Redesigning a minibinder against an ArsR-type helix-turn-helix protein

The target was an HTH arsR-type domain-containing protein from the Bacteroidota/Chlorobiota group.

Target sequence: MDKTLEILKAISDRSRLRILMLLYIRPLCVCEIQDVMQITISTVSKHLSILKNVGLVSDEKDGKWVNYFLNKDTQDTILQQVVLMLPMWLSGDREIENDKMKVINVDRIQICSTNLA

Starting minibinder, 68 residues: GPSADDVADELYEYFVENPLADDEAINRFASALTDALADLDDGDGDEADTIDRLMRLYYDFIEENLGQ

In silico complex, binder last:
Amino acid sequence: MDKTLEILKAISDRSRLRILMLLYIRPLCVCEIQDVMQITISTVSKHLSILKNVGLVSDEKDGKWVNYFLNKDTQDTILQQVVLMLPMWLSGDREIENDKMKVINVDRIQICSTNLA
Amino acid sequence: GPSADDVADELYEYFVENPLADDEAINRFASALTDALADLDDGDGDEADTIDRLMRLYYDFIEENLGQ
């Protein structure tokens, strides 16, 4: 029961649901998450830490990039169900749809650099 | 004084504004900042030690990624 409660608590936050729904589209770096959500690096860090601690999100190094992604390979059946059902639960949410449009236009190279030369 | 969150946010802005910071350096620095803040949130340190760690991360990244 304690793990199930922690998972439910981790998803009981508007910003963390937004992060999860962004990661449904593709893996993202901290810079991309910050740009789409318009929040500070410390706030992104706090949300990612909570999501990682319950096993919903993992990170990996891809060369010089650190990517965050949904842990779709989890063996935890509660986590599997959350990953499967979130898009259905949040279908039609206006903020989620706006986030999706933003992430389509995000260019990792341009956003993580402040100058486009 | 400022919190570890405030320090991390300021250091990130300073690093991103450096014209020599490329995308990969910025991404690695952002990730290092989030790791340090996550350790504090887990109760594995105090705020003063975390601020000191954040400052060291900043200068190390400047030296290693921006050529001094």
């Amino acid at each position: 029961m304690d793990k199930t409660l922690e998972i439910l608590k981790a998803i009981s936050d508007r910003s963390r649901l937004r992060i999860l729904m962004l990661l449904y589209i593709r893996p993202l770096c901290v810079c991309e998450i910050q740009d789409v959500m318009q929040i500070t690096i410390s706030t992104v860090s706090k949300h990612l830490s909570i999501l990682k601690n319950v096993g919903l999100v993992s990170d990996e190094k891809d060369g010089k990039w650190v990517n965050y992604f949904l842990n779709k390979d989890t063996q935890d059946t509660i986590l599997q169900q959350v990953v499967l059902m979130l898009p259905m639960w949040l279908s039609g949410d206006r903020e989620i749809e706006n986030d999706k449009m933003k992430v389509i236009n995000v260019d990792r190279i341009q956003i993580c650099s402040t100058n486009l030369a | 004084g400022p919190s570890a969150d405030d320090v991390a946010d300021e250091l990130y802005e300073y690093f991103v504004e450096n014209p020599l910071a490329d995308d990969e350096a910025i991404n690695r620095f952002a990730s290092a900042l989030t790791d340090a803040l996550a350790d504090l949130d887990d109760g594995d340190g105090d705020e003063a030690d975390t601020i000191d760690r954040l400052m060291r991360l900043y200068y190390d990244f400047i030296e290693e990624n921006l050529g001094q």

All structures and binding effects here are computed estimates, and only experiments could confirm them.

The first mutant combined D23P and D41V, and its predicted outcome was a gain in binding. Both positions lay in the binder's second helix. P23 gave up the aspartate's hydrogen bond to target S113, but stayed against I109 and S113 and reached W65 and C112 as well. D41 had only grazed the target's K46, whereas V41 rested against K46, S49 and I50. Both sites probably suited a compact nonpolar side chain, though their contributions could not be separated. This mutant became the working design.

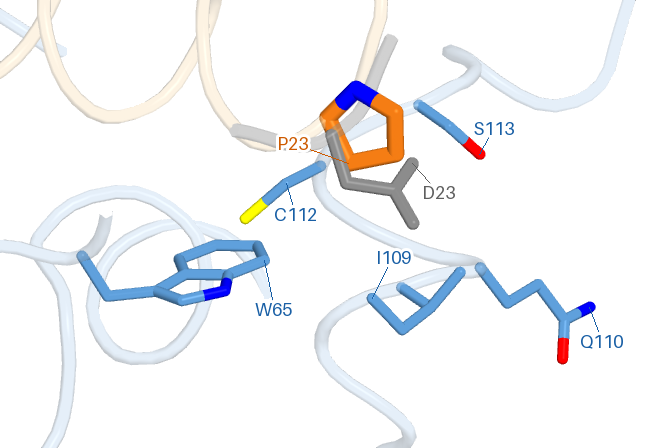
D23P beside target W65, I109, C112 and S113, with the old side chain in gray, the new one in orange and target residues in blue. Dashes in these pictures mark polar contacts in a single prediction; the text follows the consensus of the predictions, so the two can differ.

Introduced into the working design, I26V and S31H produced a predicted gain in binding. In the second helix, the smaller V26 preserved contact with target C112. S31 had touched only V66 on the target's strands, while H31 added contact with Y68 and a hydrogen bond to D59. A histidine ring offers both a flat face and polar nitrogens, which plausibly suited this mixed surface. Nearby, binder R28 gained a hydrogen bond to the backbone of target K64, and binder E24 lost its salt bridge to that lysine. Both substitutions were kept.

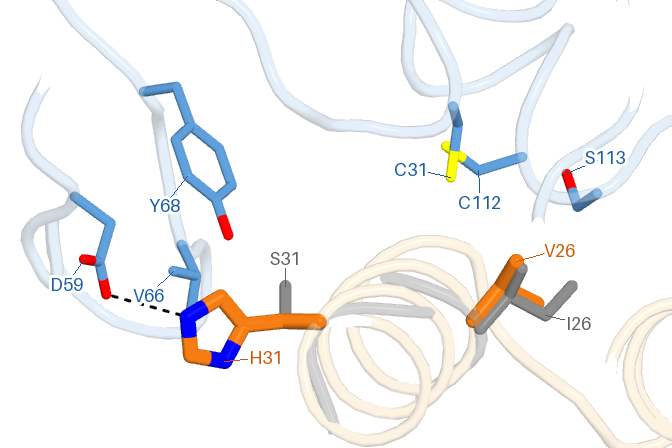
S31H and I26V with target D59, V66, Y68 and C112.

Relative to the working design, R28L with L37G was predicted to bind far worse. L28 could not make the arginine's hydrogen bond to the backbone of target K64. L37 had lain against target S42, and glycine left only faint contact with K46 and S49. Binder H31 also traded its hydrogen bond to target D59 for one to Y68. Lost contacts and a helix-weakening glycine may both have mattered.

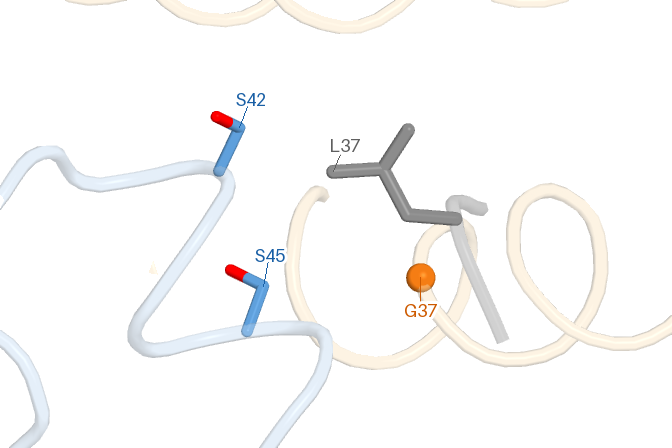
L37G with target S42 and S45.

The computed outcome of Y12T, V16K, P23Y and A30L was a large loss of binding. No reliable complex emerged, so the new contacts were unknown. In the first helix, Y12 had covered target I41, and V16 had brushed N115. In the second, P23 had sat by target W65 and A30 against V30. Shrinking the tyrosine may have removed useful packing, while enlarging the other residues may have crowded the interface.

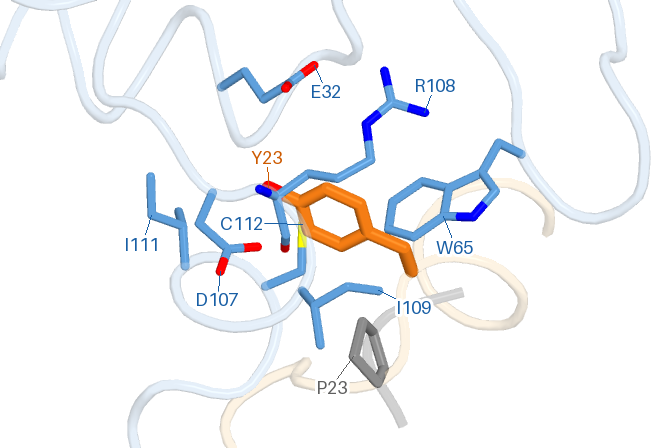
P23Y laid onto the earlier design's pose, near target W65, I109 and C112.

Added to the working design, E24Q, R28I, A30Q and D42S caused a large predicted loss, again without a dependable binding position. These second-helix residues had all touched the target: E24 at K64 and W65, R28 at the K64 backbone, A30 at V30, and D42 through a hydrogen bond to N53. Isoleucine cannot replace arginine's hydrogen bond, and glutamine may have been too big for the alanine's place, but no single cause stood out.

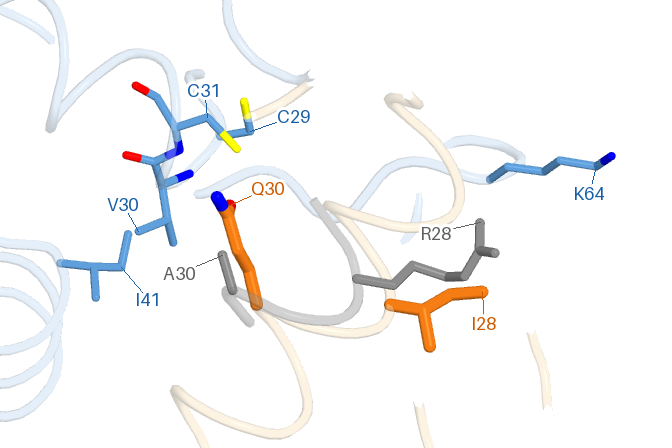
A30Q and R28I laid onto the earlier design's pose, with target V30, C31 and K64.

Compared with the working design, D9E with Y12R was expected to bind much worse, and could not be placed with confidence. From the first helix, D9 had leaned on target T40 and hydrogen bonded to both the side chain and backbone of S42. Glutamate keeps the charge but reaches farther, which may have spoiled that geometry. Arginine was also probably a poor replacement for the aromatic ring against target I41.

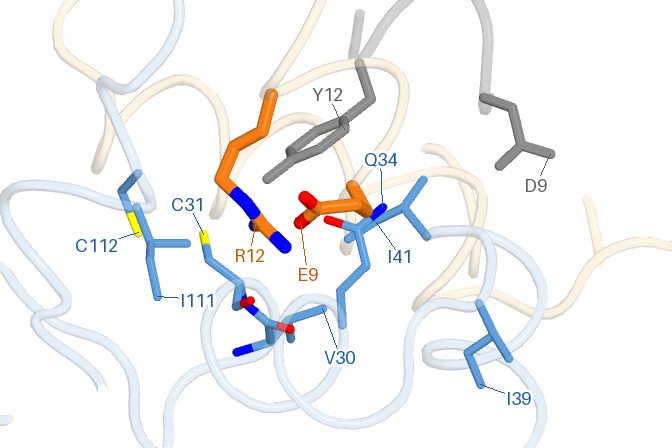
D9E and Y12R laid onto the earlier design's pose, with target Q34, I39 and I41.

The predicted result of D5E and D9M was a steep loss of binding, with no trustworthy model of the complex. D5, also in the first helix, had touched target S42 and formed a salt bridge with K46. Glutamate could in principle retain that bridge, while methionine has no carboxylate to accept hydrogen bonds from S42, making D9M the likelier cause.

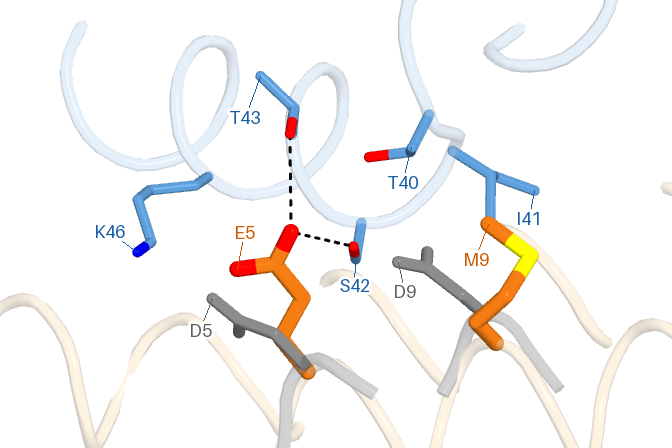
D9M and D5E with target T40, S42 and K46.

In the working design, D9G, E24R, A30Q and H31M produced a large computed loss and left the binder's placement uncertain. G9 and M31 removed the groups that had hydrogen bonded to target S42 and D59. R24 put a positive charge where glutamate had lain beside target K64, and Q30 added bulk facing V30. Any of these could have hurt.

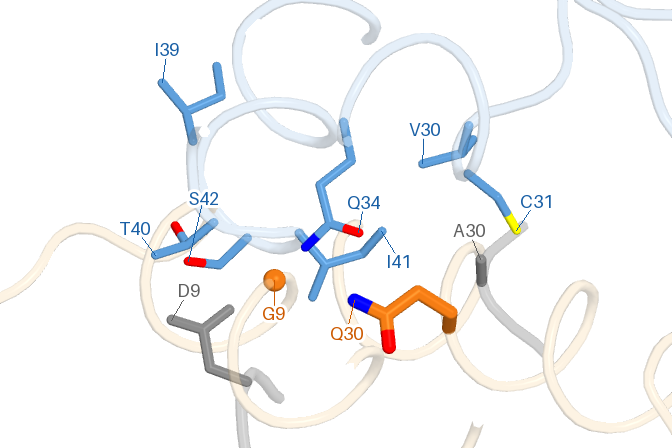
A30Q and D9G laid onto the earlier design's pose, with target V30, T40, I41 and S42.

Against the working design, E17A with R28G was predicted to bind far worse, and no convincing complex formed in the model. E17, at the end of the first helix, had touched target N115. Glycine at 28 removed the side chain that had reached the backbone of target K64 and may also have loosened the second helix.

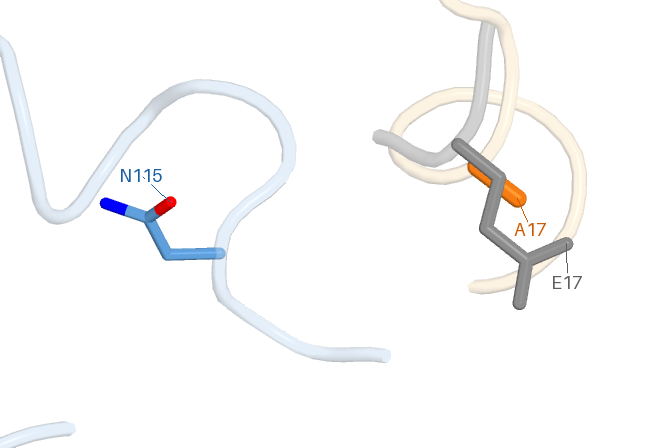
E17A with target N115.

The modelled outcome of Y14R, E17N, L37M and G45A was a gain in binding. Binder positions 14, in the first helix, and 45, in a loop, made no lasting target contact before or after, and N17 let go of target N115. The flexible M37 lay against target S45, where leucine had touched S42, and binder L33 came into contact with target I41. The second helix may have seated better, though the contacts explained the gain only partly. All four substitutions were carried forward.

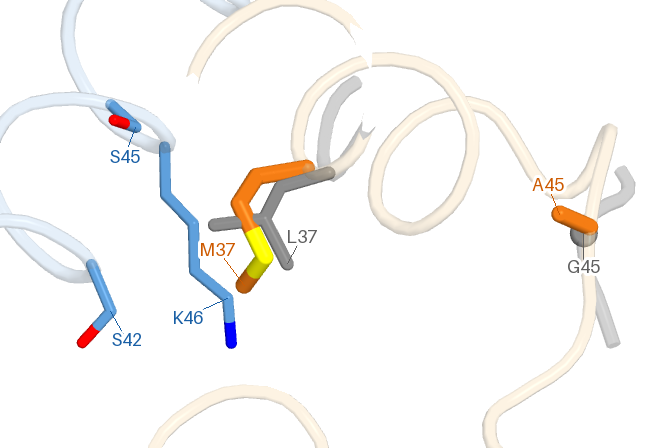
L37M and G45A with target S42, S45 and K46.

Brought into the new working design, R28H and L33A produced a large predicted loss. R28 had by then been only skimming target K64, and histidine had no persistent contact. A33 lost the leucine's contact with target I41 and merely grazed S45. Giving up that hydrophobic pairing seemed the more direct explanation, although every mutant that replaced R28 had fared badly.

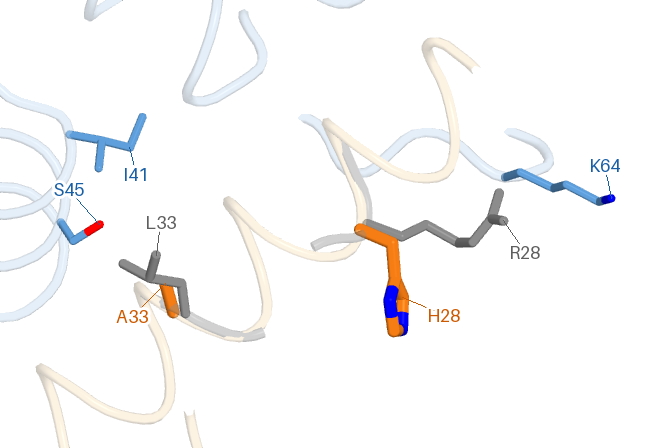
L33A and R28H with target I41, S45 and K64.

Relative to the working design, N27V alone was expected to bind far worse, and gave no reliable complex. From the second helix, N27 had rested on target W65 and hydrogen bonded to the backbone of V66. Valine cannot make that bond, and its branched shape may fit poorly. As the only change, it showed that the prediction depended heavily on this position.

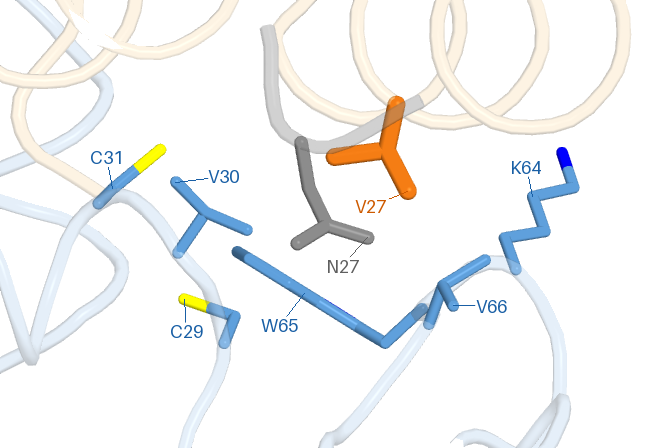
N27V laid onto the earlier design's pose, with target C29, W65 and V66.

The predicted outcome of V26F, H31F, L33V and A38K was a large loss of binding, with the arrangement of the complex unresolved. Along the second helix, F26 added bulk where valine had met target C112, F31 lacked the nitrogens for bonding to D59, and V33 had less reach toward I41. K38 put a long, charged chain where alanine had brushed target S49. The damage may have been shared.

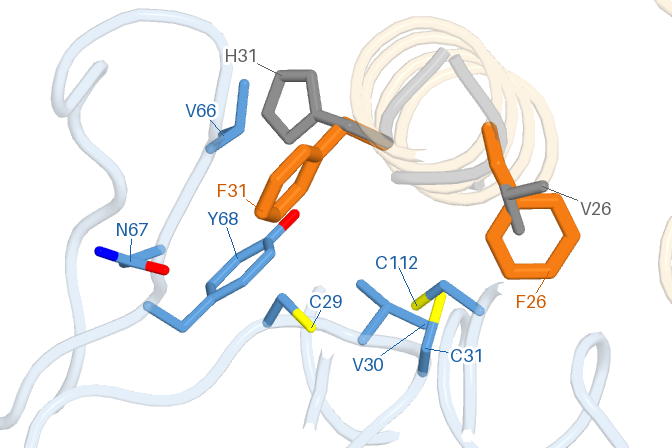
H31F and V26F laid onto the earlier design's pose, with target V66, Y68 and C112.

Introduced into the working design, A8W and N27R brought a large computed loss, and the binder could not be positioned reliably. A8, in the first helix, had lightly touched target I41 and S42, and tryptophan may not have fitted there. Arginine can donate hydrogen bonds but is much longer than asparagine. Together with N27V, this suggested that reaching the backbone of target V66 required a short polar side chain.

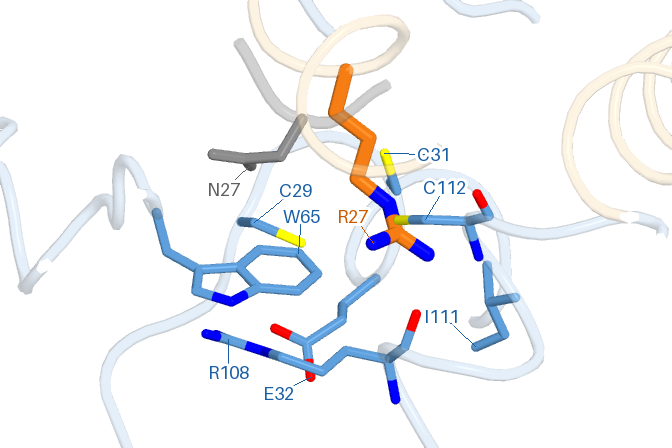
N27R laid onto the earlier design's pose, with target C29, E32 and W65.

Compared with the working design, the mutant carrying D5E, V16A, P23F and D42N was predicted to bind worse. Much was preserved: E5 kept the salt bridge to target K46, N42 the hydrogen bond to N53, and F23 the same neighbors as proline. A16 lost a faint contact with target I111, and binder E24 came away from target W65. These small shifts did not clearly account for the loss.

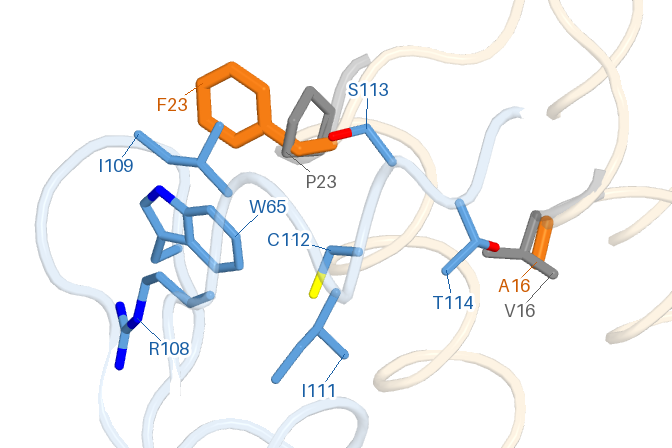
P23F and V16A with target W65, I109, I111, C112 and T114.

The expected outcome of D5W, V16D, N18W and M37H was a large loss of binding, with no credible placement. W5 removed the charge that had paired with target K46, and H37 put a rigid ring where methionine had met S45. Binder V16 and the loop residue N18 had lightly touched target T114, with V16 also near I111. A charge and a bulky ring may have been unwelcome there.

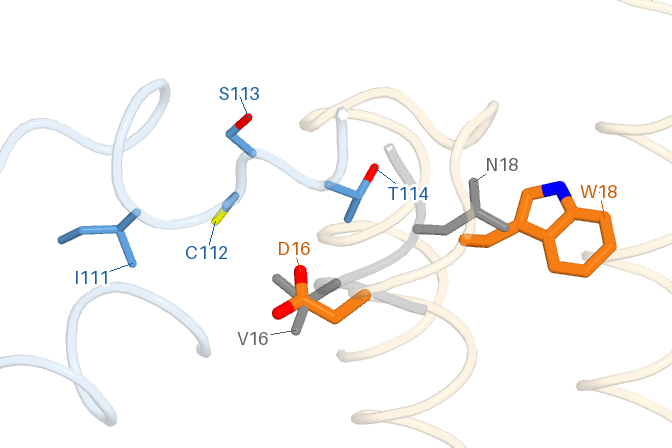
V16D and N18W with target I111, C112 and T114.

Added to the working design, V16Q alone produced a predicted gain in binding. Valine had only skimmed target I111 and T114. Glutamine hydrogen bonded to the backbone of I111 and lay against T114, to which its own backbone also bonded, although binder P23 lost contact with target C112. A long, neutral amide probably suited this exposed backbone, whereas lysine, alanine and aspartate had appeared only in poorer mutants with other changes. V16Q was kept.

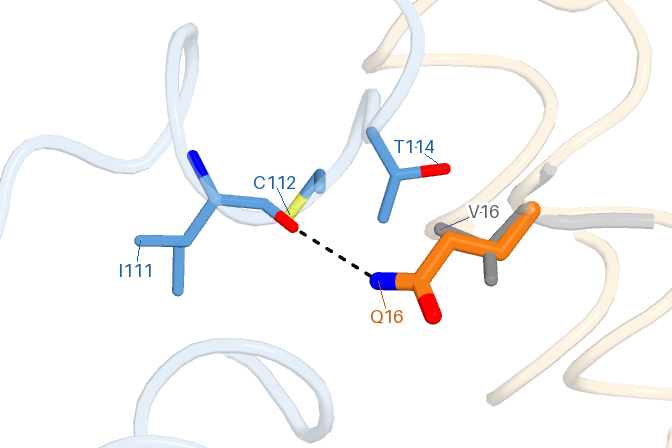
V16Q with target I111, C112 and T114.

Relative to that working design, N18D, D22T, A38G and D44K together were predicted to bind better. In the binder's loops, D18 kept a hydrogen bond from its backbone to target N115, T22 newly brushed S113, and K44, like the aspartate before it, made no lasting contact. G38 grazed target S49 as alanine had. The clearer changes came elsewhere: binder Q16 bonded to the backbone of target C112, N27 touched C29, and R28 regained its bond to the K64 backbone. The effect may therefore have been indirect. All four were retained.

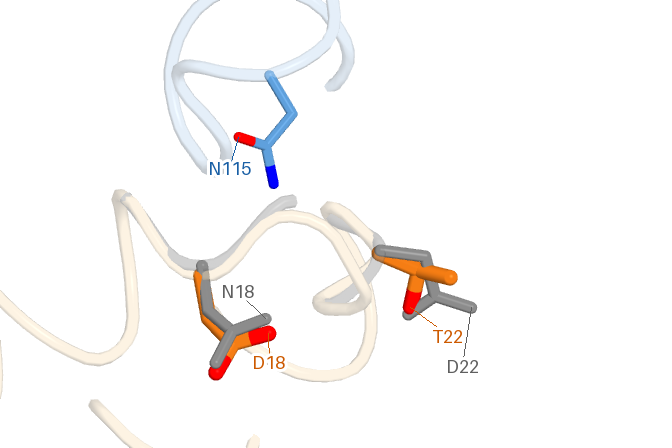
N18D and D22T with target N115.

That mutant was the best design overall, with a confidently modelled interface and far better predicted binding than the start.

Final sequence: GPSADDVADELYERFQNDPLATPEAVNRFAHALTDAMGDLVDGKADEADTIDRLMRLYYDFIEENLGQ

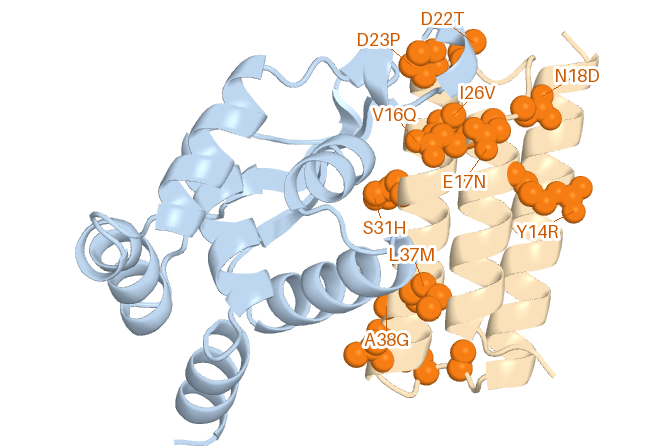
The final complex, with the target in pale blue, the binder in pale orange and side chains that differ from the start as orange spheres.

For this target, the predictions favored short or well-matched polar side chains at key points. The clearest evidence, from single substitutions, supported asparagine at binder position 27, bonding to the backbone of target V66, and glutamine at 16, bonding to the backbone of I111 and C112. Combined substitutions pointed to aspartate at 9 for target S42, histidine at 31 for D59, V66 and Y68, and arginine at 28 for the K64 backbone. Either acid at 5 could pair with target K46, and aspartate or asparagine at 42 could bond to N53.

Between those points, the predictions favored fitted packing: binder Y12 and L33 against target I41, M37 against S45, V41 against K46, and compact residues at 23, 26 and 30 facing W65, C112 and V30. They argued against replacing N27, and more tentatively against altering D9 or R28, trimming Y12 or L33, or forcing bulky side chains into those compact positions.